The site on this GAF domain-containing protein posed a mixed chemical problem. Hydrophobic side chains lay alongside acidic and polar loops, so a binder had to cover nonpolar surface while accommodating groups that normally bond to water. The binder was a nanobody, with binding loops CDR1, CDR2 and CDR3. All structures and binding effects described here were predicted computationally, and none was measured.

Target sequence: MNTLLVKQLRALIQDESNLIANLSNVSALLNAHFNQINWVGFYLWDDQDQELVLAPFQGKVACNRIPMGRGVCGSALQQQQTLIVPDVHAFAGHIACDSASRSEIVVPIIIDGHPFGVLDIDAPVTDRFTPEDQALLEACIDELKNVI

Starting nanobody sequence: QVQLQESGGGLVQAGGSLRLSCAASERSLSDYYMGWFRQGPGKEREFAAAIYGSGGSAYYADSVKGRFTISRDNDKNTVYLQMNSLKPDDTAVYYCAAADYRRYGRLSKPESYDYWGQGTQVTVSS

Structure prediction before any mutation:
């Protein structure tokens, strides 16, 4: 998939080697691209503490740490699969970091078979995210991996 | 600062086994990802194996997968590379390396590592 968003993301990150800078700008780019979202950002895997830790994002204050297998983020990382959650209130084990969030997509970032982090996007309405959004966001993450 | 010293290299016949050790001093290896690289005659330094965090997940280059095993012993502050079914093409200087957990880079890339040992020679005769 080589959409305009994917091309813009590649151009934004390809000459920058600093991870925090790239995660910050990717969060801002995705926040500007997607309508009807209230949070977009990253969590990075901490191998020492065995949990996801808050990284660059756009949105309101969030949870600092999410254990493997907990919440949508921890579940997506554990399963190593993108999760689309139509209604977070119906998701078993949901961690409510922002009470305004109603639906969510989480794309795990796996490097060399090892957990690296997640991209997390929340929306204040149910059923916001589609398989097409999944394919687009996975292509964005593939580009991000190229500079890691 | 972490100081790394490899040992256990030597001459071995094809099909044989060696175990390399990498002892660390001044800092605990529990705070680091660890990797092994090798440089054969006339070749660039290439990735062999890495061991991730406290979970102990390991990642291997395709050329050594199934034959080499990386492990760590935190009590001895040491990382090992068990090399089995050795081939003449495995002849190289083997280096261990350490990367801070917060580098967030690919462990197959030498650039991800902050500290390097001086190397130990492994020679596999046919």
């Amino acid at each position: 998939m080589n959409t305009l968003l994917v091309k813009q993301l590649r151009a934004l990150i390809q000459d920058e080697s600093n991870l925090i800078a790239n995660l910050s700008n990717v969060s801002a780019l995705l926040n500007a691209h997607f309508n009807q979202i209230n949070w977009v950002g990253f969590y990075l895997w901490d191998d020492q503490d065995q949990e996801l830790v808050l990284a660059p994002f756009q949105g309101k204050v969030a949870c600092n740490r999410i254990p493997m297998g907990r919440g949508v983020c921890g579940s997506a990382l554990q399963q190593q699969q993108t999760l689309i959650v139509p209604d977070v209130h119906a998701f078993a084990g949901h961690i409510a970091c922002d009470s305004a969030s109603r639906s969510e997509i989480v794309v795990p970032i796996i490097i060399d078979g090892h957990p690296f982090g997640v991209l997390d996007i929340d929306a204040p309405v149910t059923d916001r995210f589609t398989p097409e959004d999944q394919a687009l966001l996975e292509a964005c993450i593939d580009e991000l991996k190229n500079v890691i | 600062q972490v100081q790394l010293q490899e040992s256990g290299g030597g001459l071995v016949q094809a099909g044989g086994s060696l175990r390399l050790s990498c002892a660390a001093s001044e800092r605990s290896l529990s705070d680091y990802y660890m990797g092994w690289f090798r440089q054969g005659p006339g070749k660039e330094r290439e990735f062999a194996a890495a061991i991730y965090g406290s979970g102990g997940s390991a990642y291997y280059a395709d050329s050594v997968k199934g034959r080499f095993t990386i492990s760590r012993d935190n009590d001895k502050n040491t990382v090992y590379l068990q090399m089995n079914s050795l081939k003449p093409d495995d002849t190289a200087v083997y280096y261990c390396a350490a990367a801070d957990y917060r580098r967030y880079g690919r462990l197959s890339k030498p650039e991800s590592y902050d500290y390097w040992g001086q190397g130990t020679q492994v020679t596999v005769s046919s």

Residues were numbered sequentially along each chain, not by an antibody convention. Each variant was compared with the baseline, the best design up to that point.

The first variant changed Y to S at position 52 in CDR2, where the tyrosine lay against target H114. Predicted binding was much weaker, and no reliable bound structure emerged. Serine kept a hydroxyl but lacked the ring, suggesting that contact between the tyrosine and histidine rings mattered.

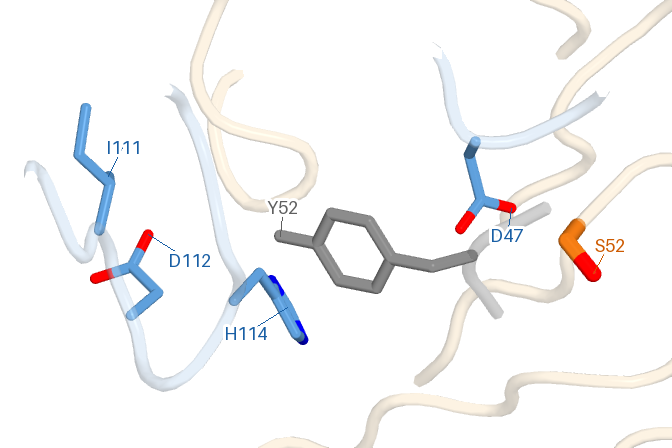
Y to S at position 52 near target D47, I111, D112 and H114, with the old side chain gray, the new one orange and target residues blue. In every panel, a dashed line is a polar contact in that particular model; the text follows the consensus of the predictions, so the two can differ.

The next variant combined Y to K at position 59, Y to W at position 101 and K to Y at position 109. The original residues respectively touched target D112, touched Q48 and hydrogen-bonded to the I148 backbone. The predicted effect was strongly negative. The nanobody could not be placed with confidence, and no single mutation could be blamed.

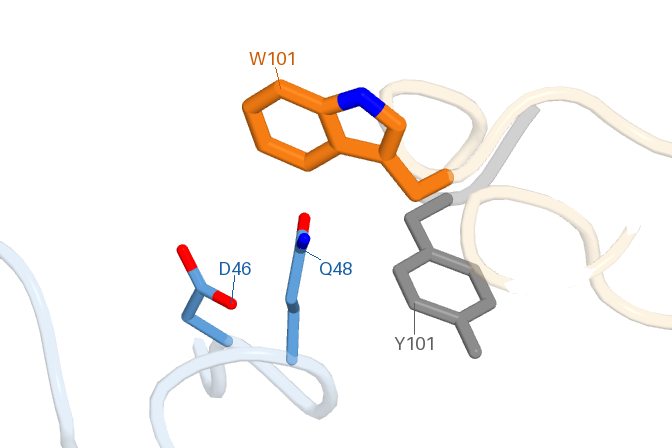
Y to W at position 101, overlaid on the baseline pose near target D46 and Q48.

Y to T at position 52 was tested with G to V at position 105 and R to M at position 106. Y52 contacted target H114, and G105 grazed F116 and I148. Binder R106 rested against target I111, formed a salt bridge with D112 and hydrogen-bonded to the K145 backbone. The combination was predicted to diminish binding sharply, leaving no dependable pose. Losing the ring, losing the charge or crowding position 105 could each have contributed.

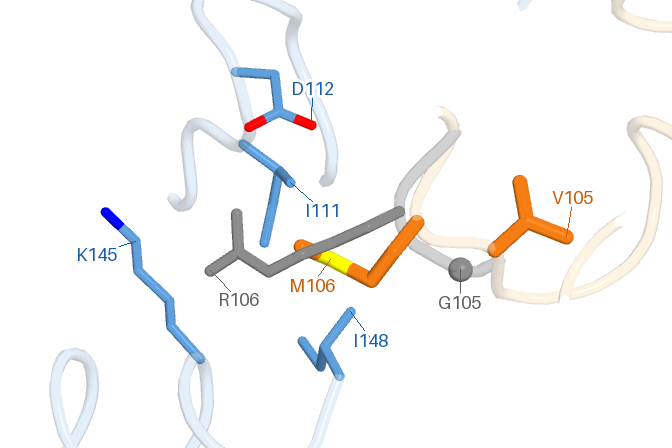
R to M at position 106 and G to V at position 105, overlaid on the baseline pose near target I111, D112, K145 and I148.

A to V at position 99 altered a CDR3 residue with no persistent target contact. Predicted binding was stronger, and this variant became the baseline. V99 made no lasting contact either, so any benefit was probably indirect, perhaps through firmer support of the loop.

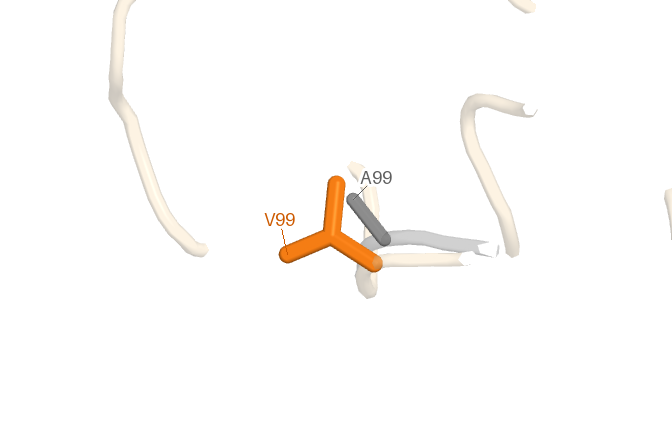
A to V at position 99, with no target residue close enough to draw.

Another CDR3 variant changed Y to H at position 101, R to K at position 106 and L to F at position 107. Y101 touched target D46 and hydrogen-bonded to Q48, R106 engaged I111, D112 and K145, and L107 brushed D112. The predicted effect was large and negative, with the bound arrangement uncertain. Keeping a positive charge at position 106 was not enough in this combination, though the other mutations may have caused the loss.

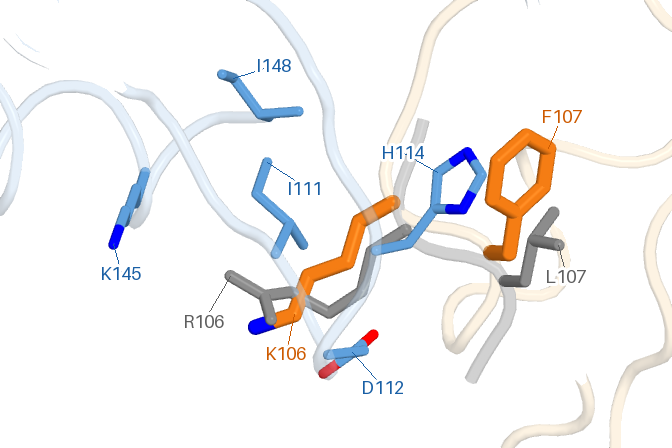
R to K at position 106 and L to F at position 107, near target I111, D112, H114, K145 and I148.

Y to T at position 52 was then combined with Y to I at position 104 and R to W at position 106. Y52 and R106 had their earlier partners, while Y104 nestled among target L19, L44, W45 and F116 and hydrogen-bonded to the W45 backbone. Predicted binding fell steeply, and no trustworthy complex resulted. Disturbing aromatic, hydrophobic and charged contacts together probably left too little to hold the pose.

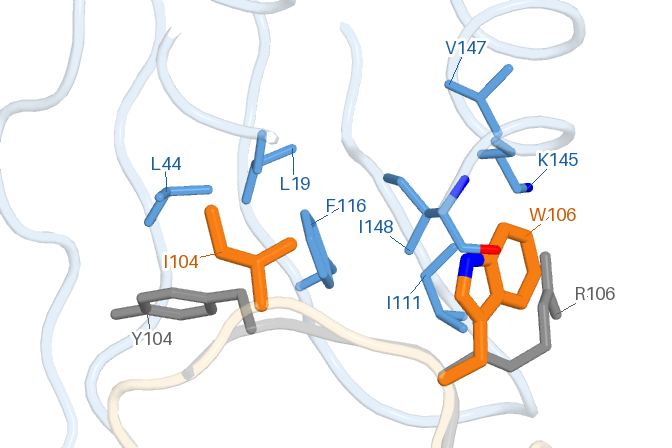
R to W at position 106 and Y to I at position 104, overlaid on the baseline pose near target residues including L19, L44, I111 and F116.

Y to H at position 33 replaced a CDR1 ring that leaned on target D47. Predicted binding was weaker. H33 still touched D47, so the contacts did not explain the decline, although the smaller ring may have covered less surface.

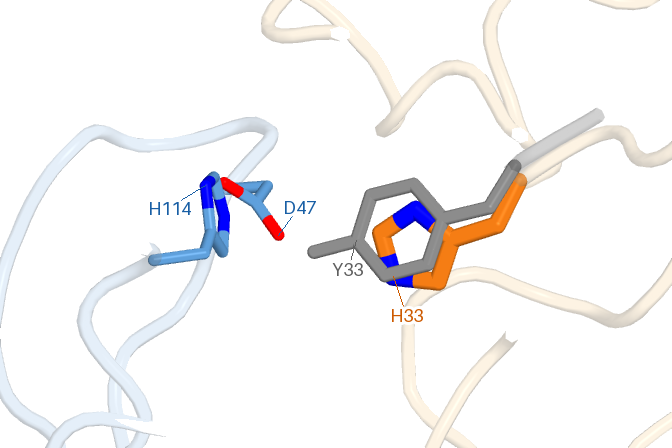
Y to H at position 33, near target D47 and H114.

G to K at position 105 added a long, charged side chain where glycine had only skimmed target F116 and I148. The mutation was predicted to boost binding and joined V99 in the baseline. K105 had no consistent target partner, but neighboring R106 gained a hydrogen bond to the target I148 backbone. The lysine may therefore have acted by adjusting the shape of CDR3.

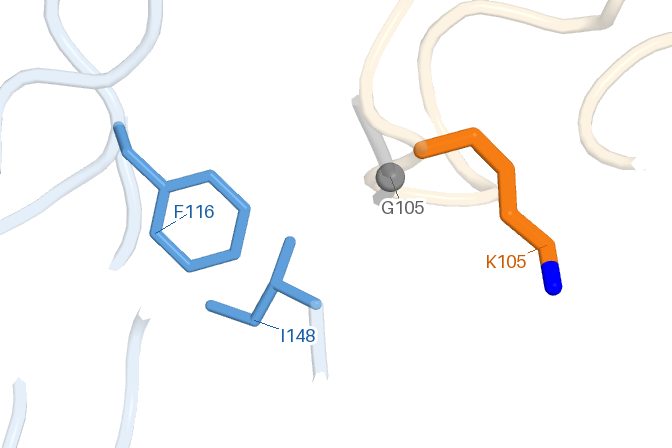
G to K at position 105, near target F116 and I148.

Y to H at position 52 exchanged the ring facing target H114 for a smaller, more polar one. The predicted effect was strongly negative, and the new contacts could not be assigned. Aromatic character alone apparently did not replace the size or chemistry of tyrosine.

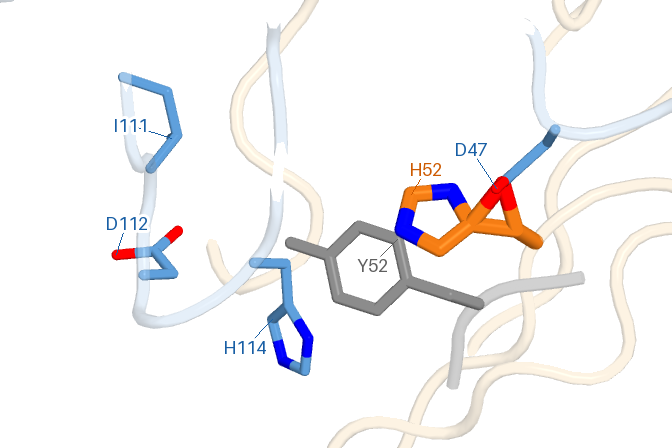
Y to H at position 52, near target D47, I111, D112 and H114.

The next variant carried S to R at position 30, Y to N at position 33 and G to R at position 53. S30 had no regular partner, Y33 touched target D47, and the G53 backbone hydrogen-bonded to D47. Together they were predicted to diminish binding. Neither R30 nor N33 held a target contact, and R53 bonded to Q48 instead of D47. Binder S54 and R106 gained contacts with D47 and D112, respectively, but D31 lost its bond to Q48 and Y101 lost D46. The rearrangement seemed to cost more than it returned.

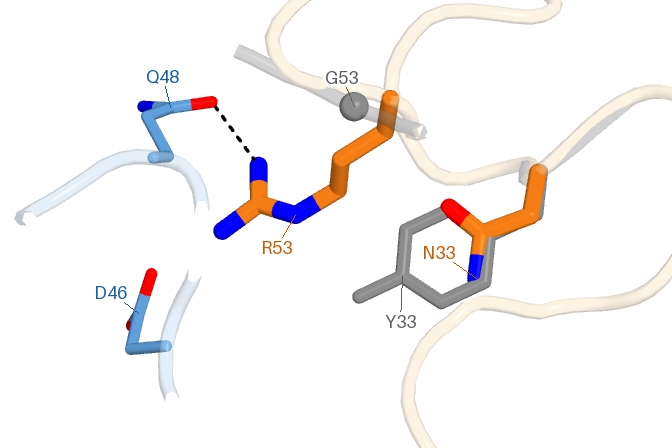
G to R at position 53 and Y to N at position 33 near target D46 and Q48, with the baseline binder overlaid on the new pose.

Y to H at position 33 was retested with K105 present, again replacing the ring against target D47. This time predicted binding was much weaker, with no credible pose. The larger penalty suggested that the mutation's effect depended on the surrounding sequence.

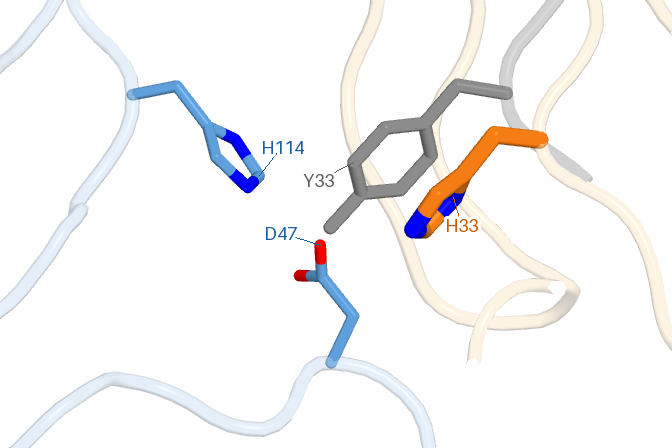
Y to H at position 33, beside target D47 and H114.

Y to N at position 52 put a small amide in place of the ring contacting target H114. Predicted binding dropped sharply, and the binding geometry was unresolved. As with serine and histidine, a smaller polar group seemed unable to substitute for the broad tyrosine face.

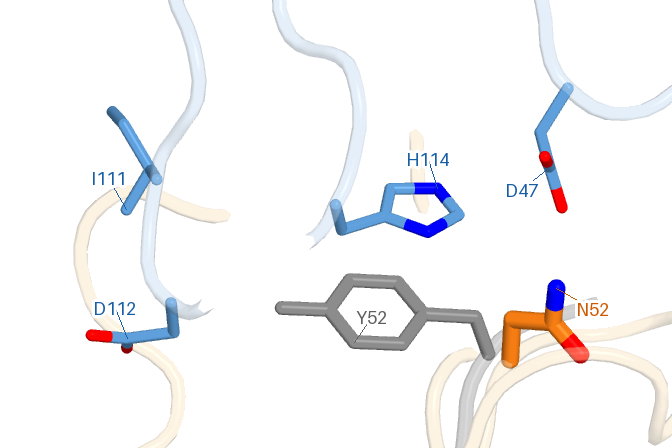
Y to N at position 52, overlaid on the baseline pose near target D47, I111, D112 and H114.

R to Y at position 106 replaced the arginine that touched target I111, paired with D112 and bonded to the K145 and I148 backbones. The predicted effect was strongly negative, and no reliable placement was found. Tyrosine could offer nonpolar surface, but probably could not make up for arginine's charge and array of hydrogen-bond donors.

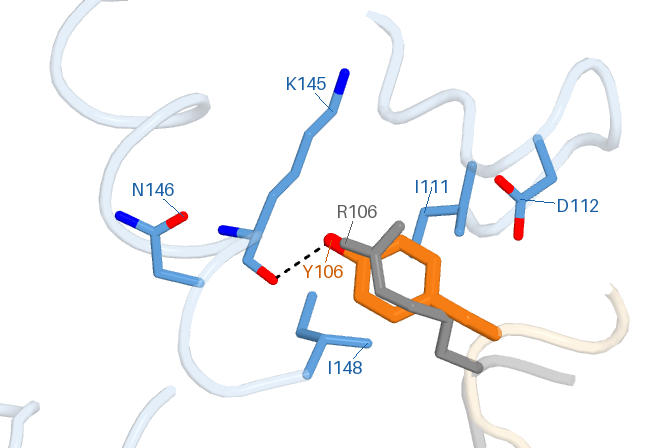
R to Y at position 106, near target I111, D112, K145, N146 and I148.

Y to L at position 104 changed the residue seated among target L19, L44, W45 and F116. This was predicted to diminish binding greatly. Leucine still reached L19, L44 and F116 but lost W45, including the backbone hydrogen bond, and binder D31 lost its bond to target Q48. The patch appeared to favor a ring with a polar tip over a purely hydrophobic group.

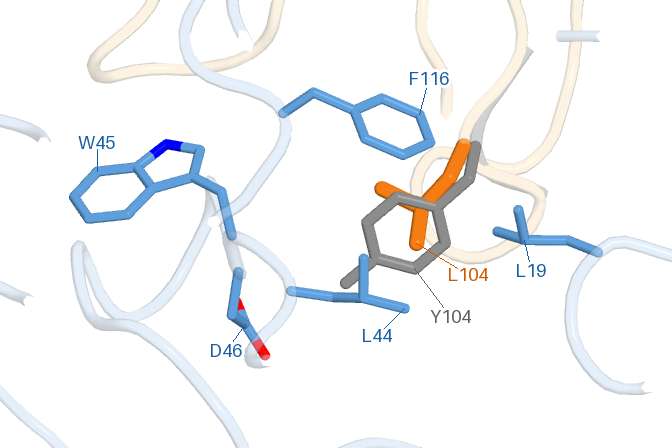
Y to L at position 104, near target L19, L44, W45, D46 and F116.

L to I at position 29 was combined with Y to H at position 33 and G to V at position 53. L29 lacked a stable target contact, while Y33 and the G53 backbone both engaged target D47. Predicted binding was much stronger, and all three mutations entered the baseline. I29 still lacked a partner and H33 still touched D47. V53 kept the backbone bond and added side-chain contact with target D47 and Q48. The binder's S30 backbone and S54 gained hydrogen bonds to Q48 and D47, respectively, while Y101 lost its bond to D46. A closer fit around valine was a plausible cause, since H33 alone had been unfavorable, but no variant isolated that contribution.

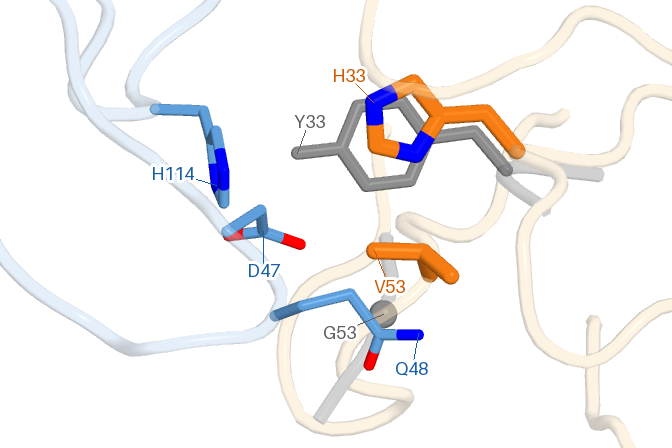
G to V at position 53 and Y to H at position 33, near target D47, Q48 and H114.

V to R at position 53 replaced the valine lying against target D47 and Q48. The predicted effect was large and negative. R53 formed a salt bridge with target D46 and a hydrogen bond to Q48, and binder S54 and R106 gained contacts. However, positions 33 and 53 both lost D47, and S30 and D31 lost their bonds to Q48. As in the earlier R53 variant, the long side chain probably disrupted the fit around this loop despite its complementary charge.

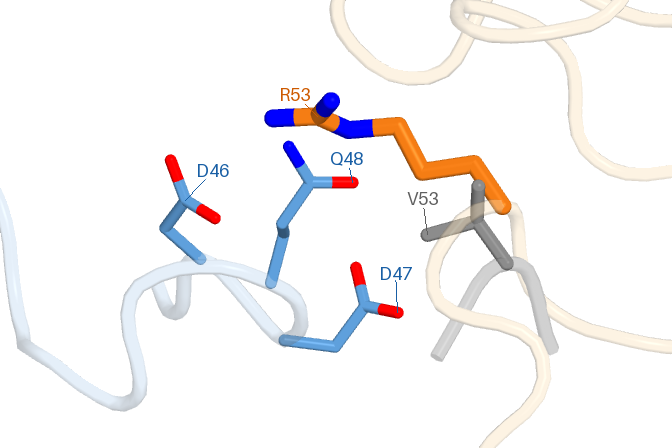
V to R at position 53, near target D46, D47 and Q48.

S to T at position 30 added a methyl group to a residue whose backbone bonded to target Q48. Predicted binding was essentially unchanged, and the baseline kept serine. T30 made the same bond, consistent with an interaction that depended little on the side chain.

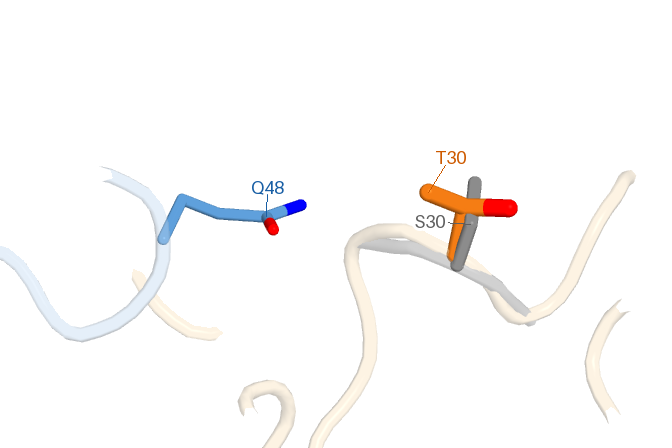
S to T at position 30, near target Q48.

The best design overall carried I29, H33, V53, V99 and K105. Its predicted binding was much stronger than that of the starting nanobody, and its interface was modelled with confidence.

Final nanobody sequence: QVQLQESGGGLVQAGGSLRLSCAASERSISDYHMGWFRQGPGKEREFAAAIYVSGGSAYYADSVKGRFTISRDNDKNTVYLQMNSLKPDDTAVYYCAAVDYRRYKRLSKPESYDYWGQGTQVTVSS

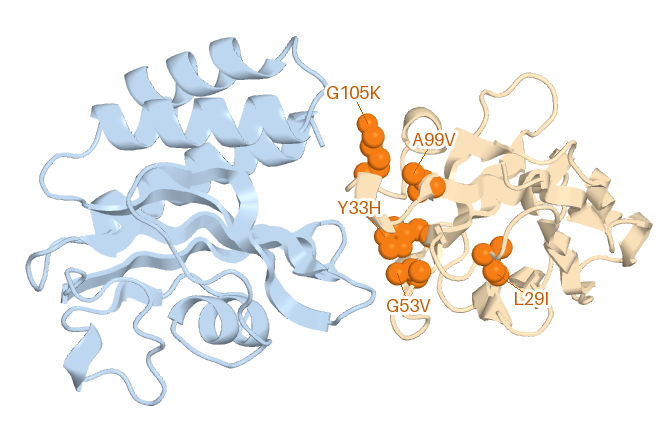
The final complex, with the target pale blue, the binder pale orange and side chains that differ from the start as orange spheres.

Overall, the predictions favored a binder anchored by Y52, Y104 and R106. These supplied a broad ring against target H114, a hydroxyl-bearing ring that covered L19, L44 and F116 while bonding to the W45 backbone, and an arginine that joined D112 to the nearby K145 and I148 backbones. Around target D47 and Q48, they favored compact V53, in company with I29 and H33, and hydrogen bonds from binder S30, D31 and S54. V99 and K105 were favored without steady contacts of their own, possibly as supports for CDR3. The predictions argued against smaller polar residues at position 52, leucine at 104, replacing the arginine at 106, histidine at 33 on its own, and arginine at 53, where even a new salt bridge did not offset the contacts lost.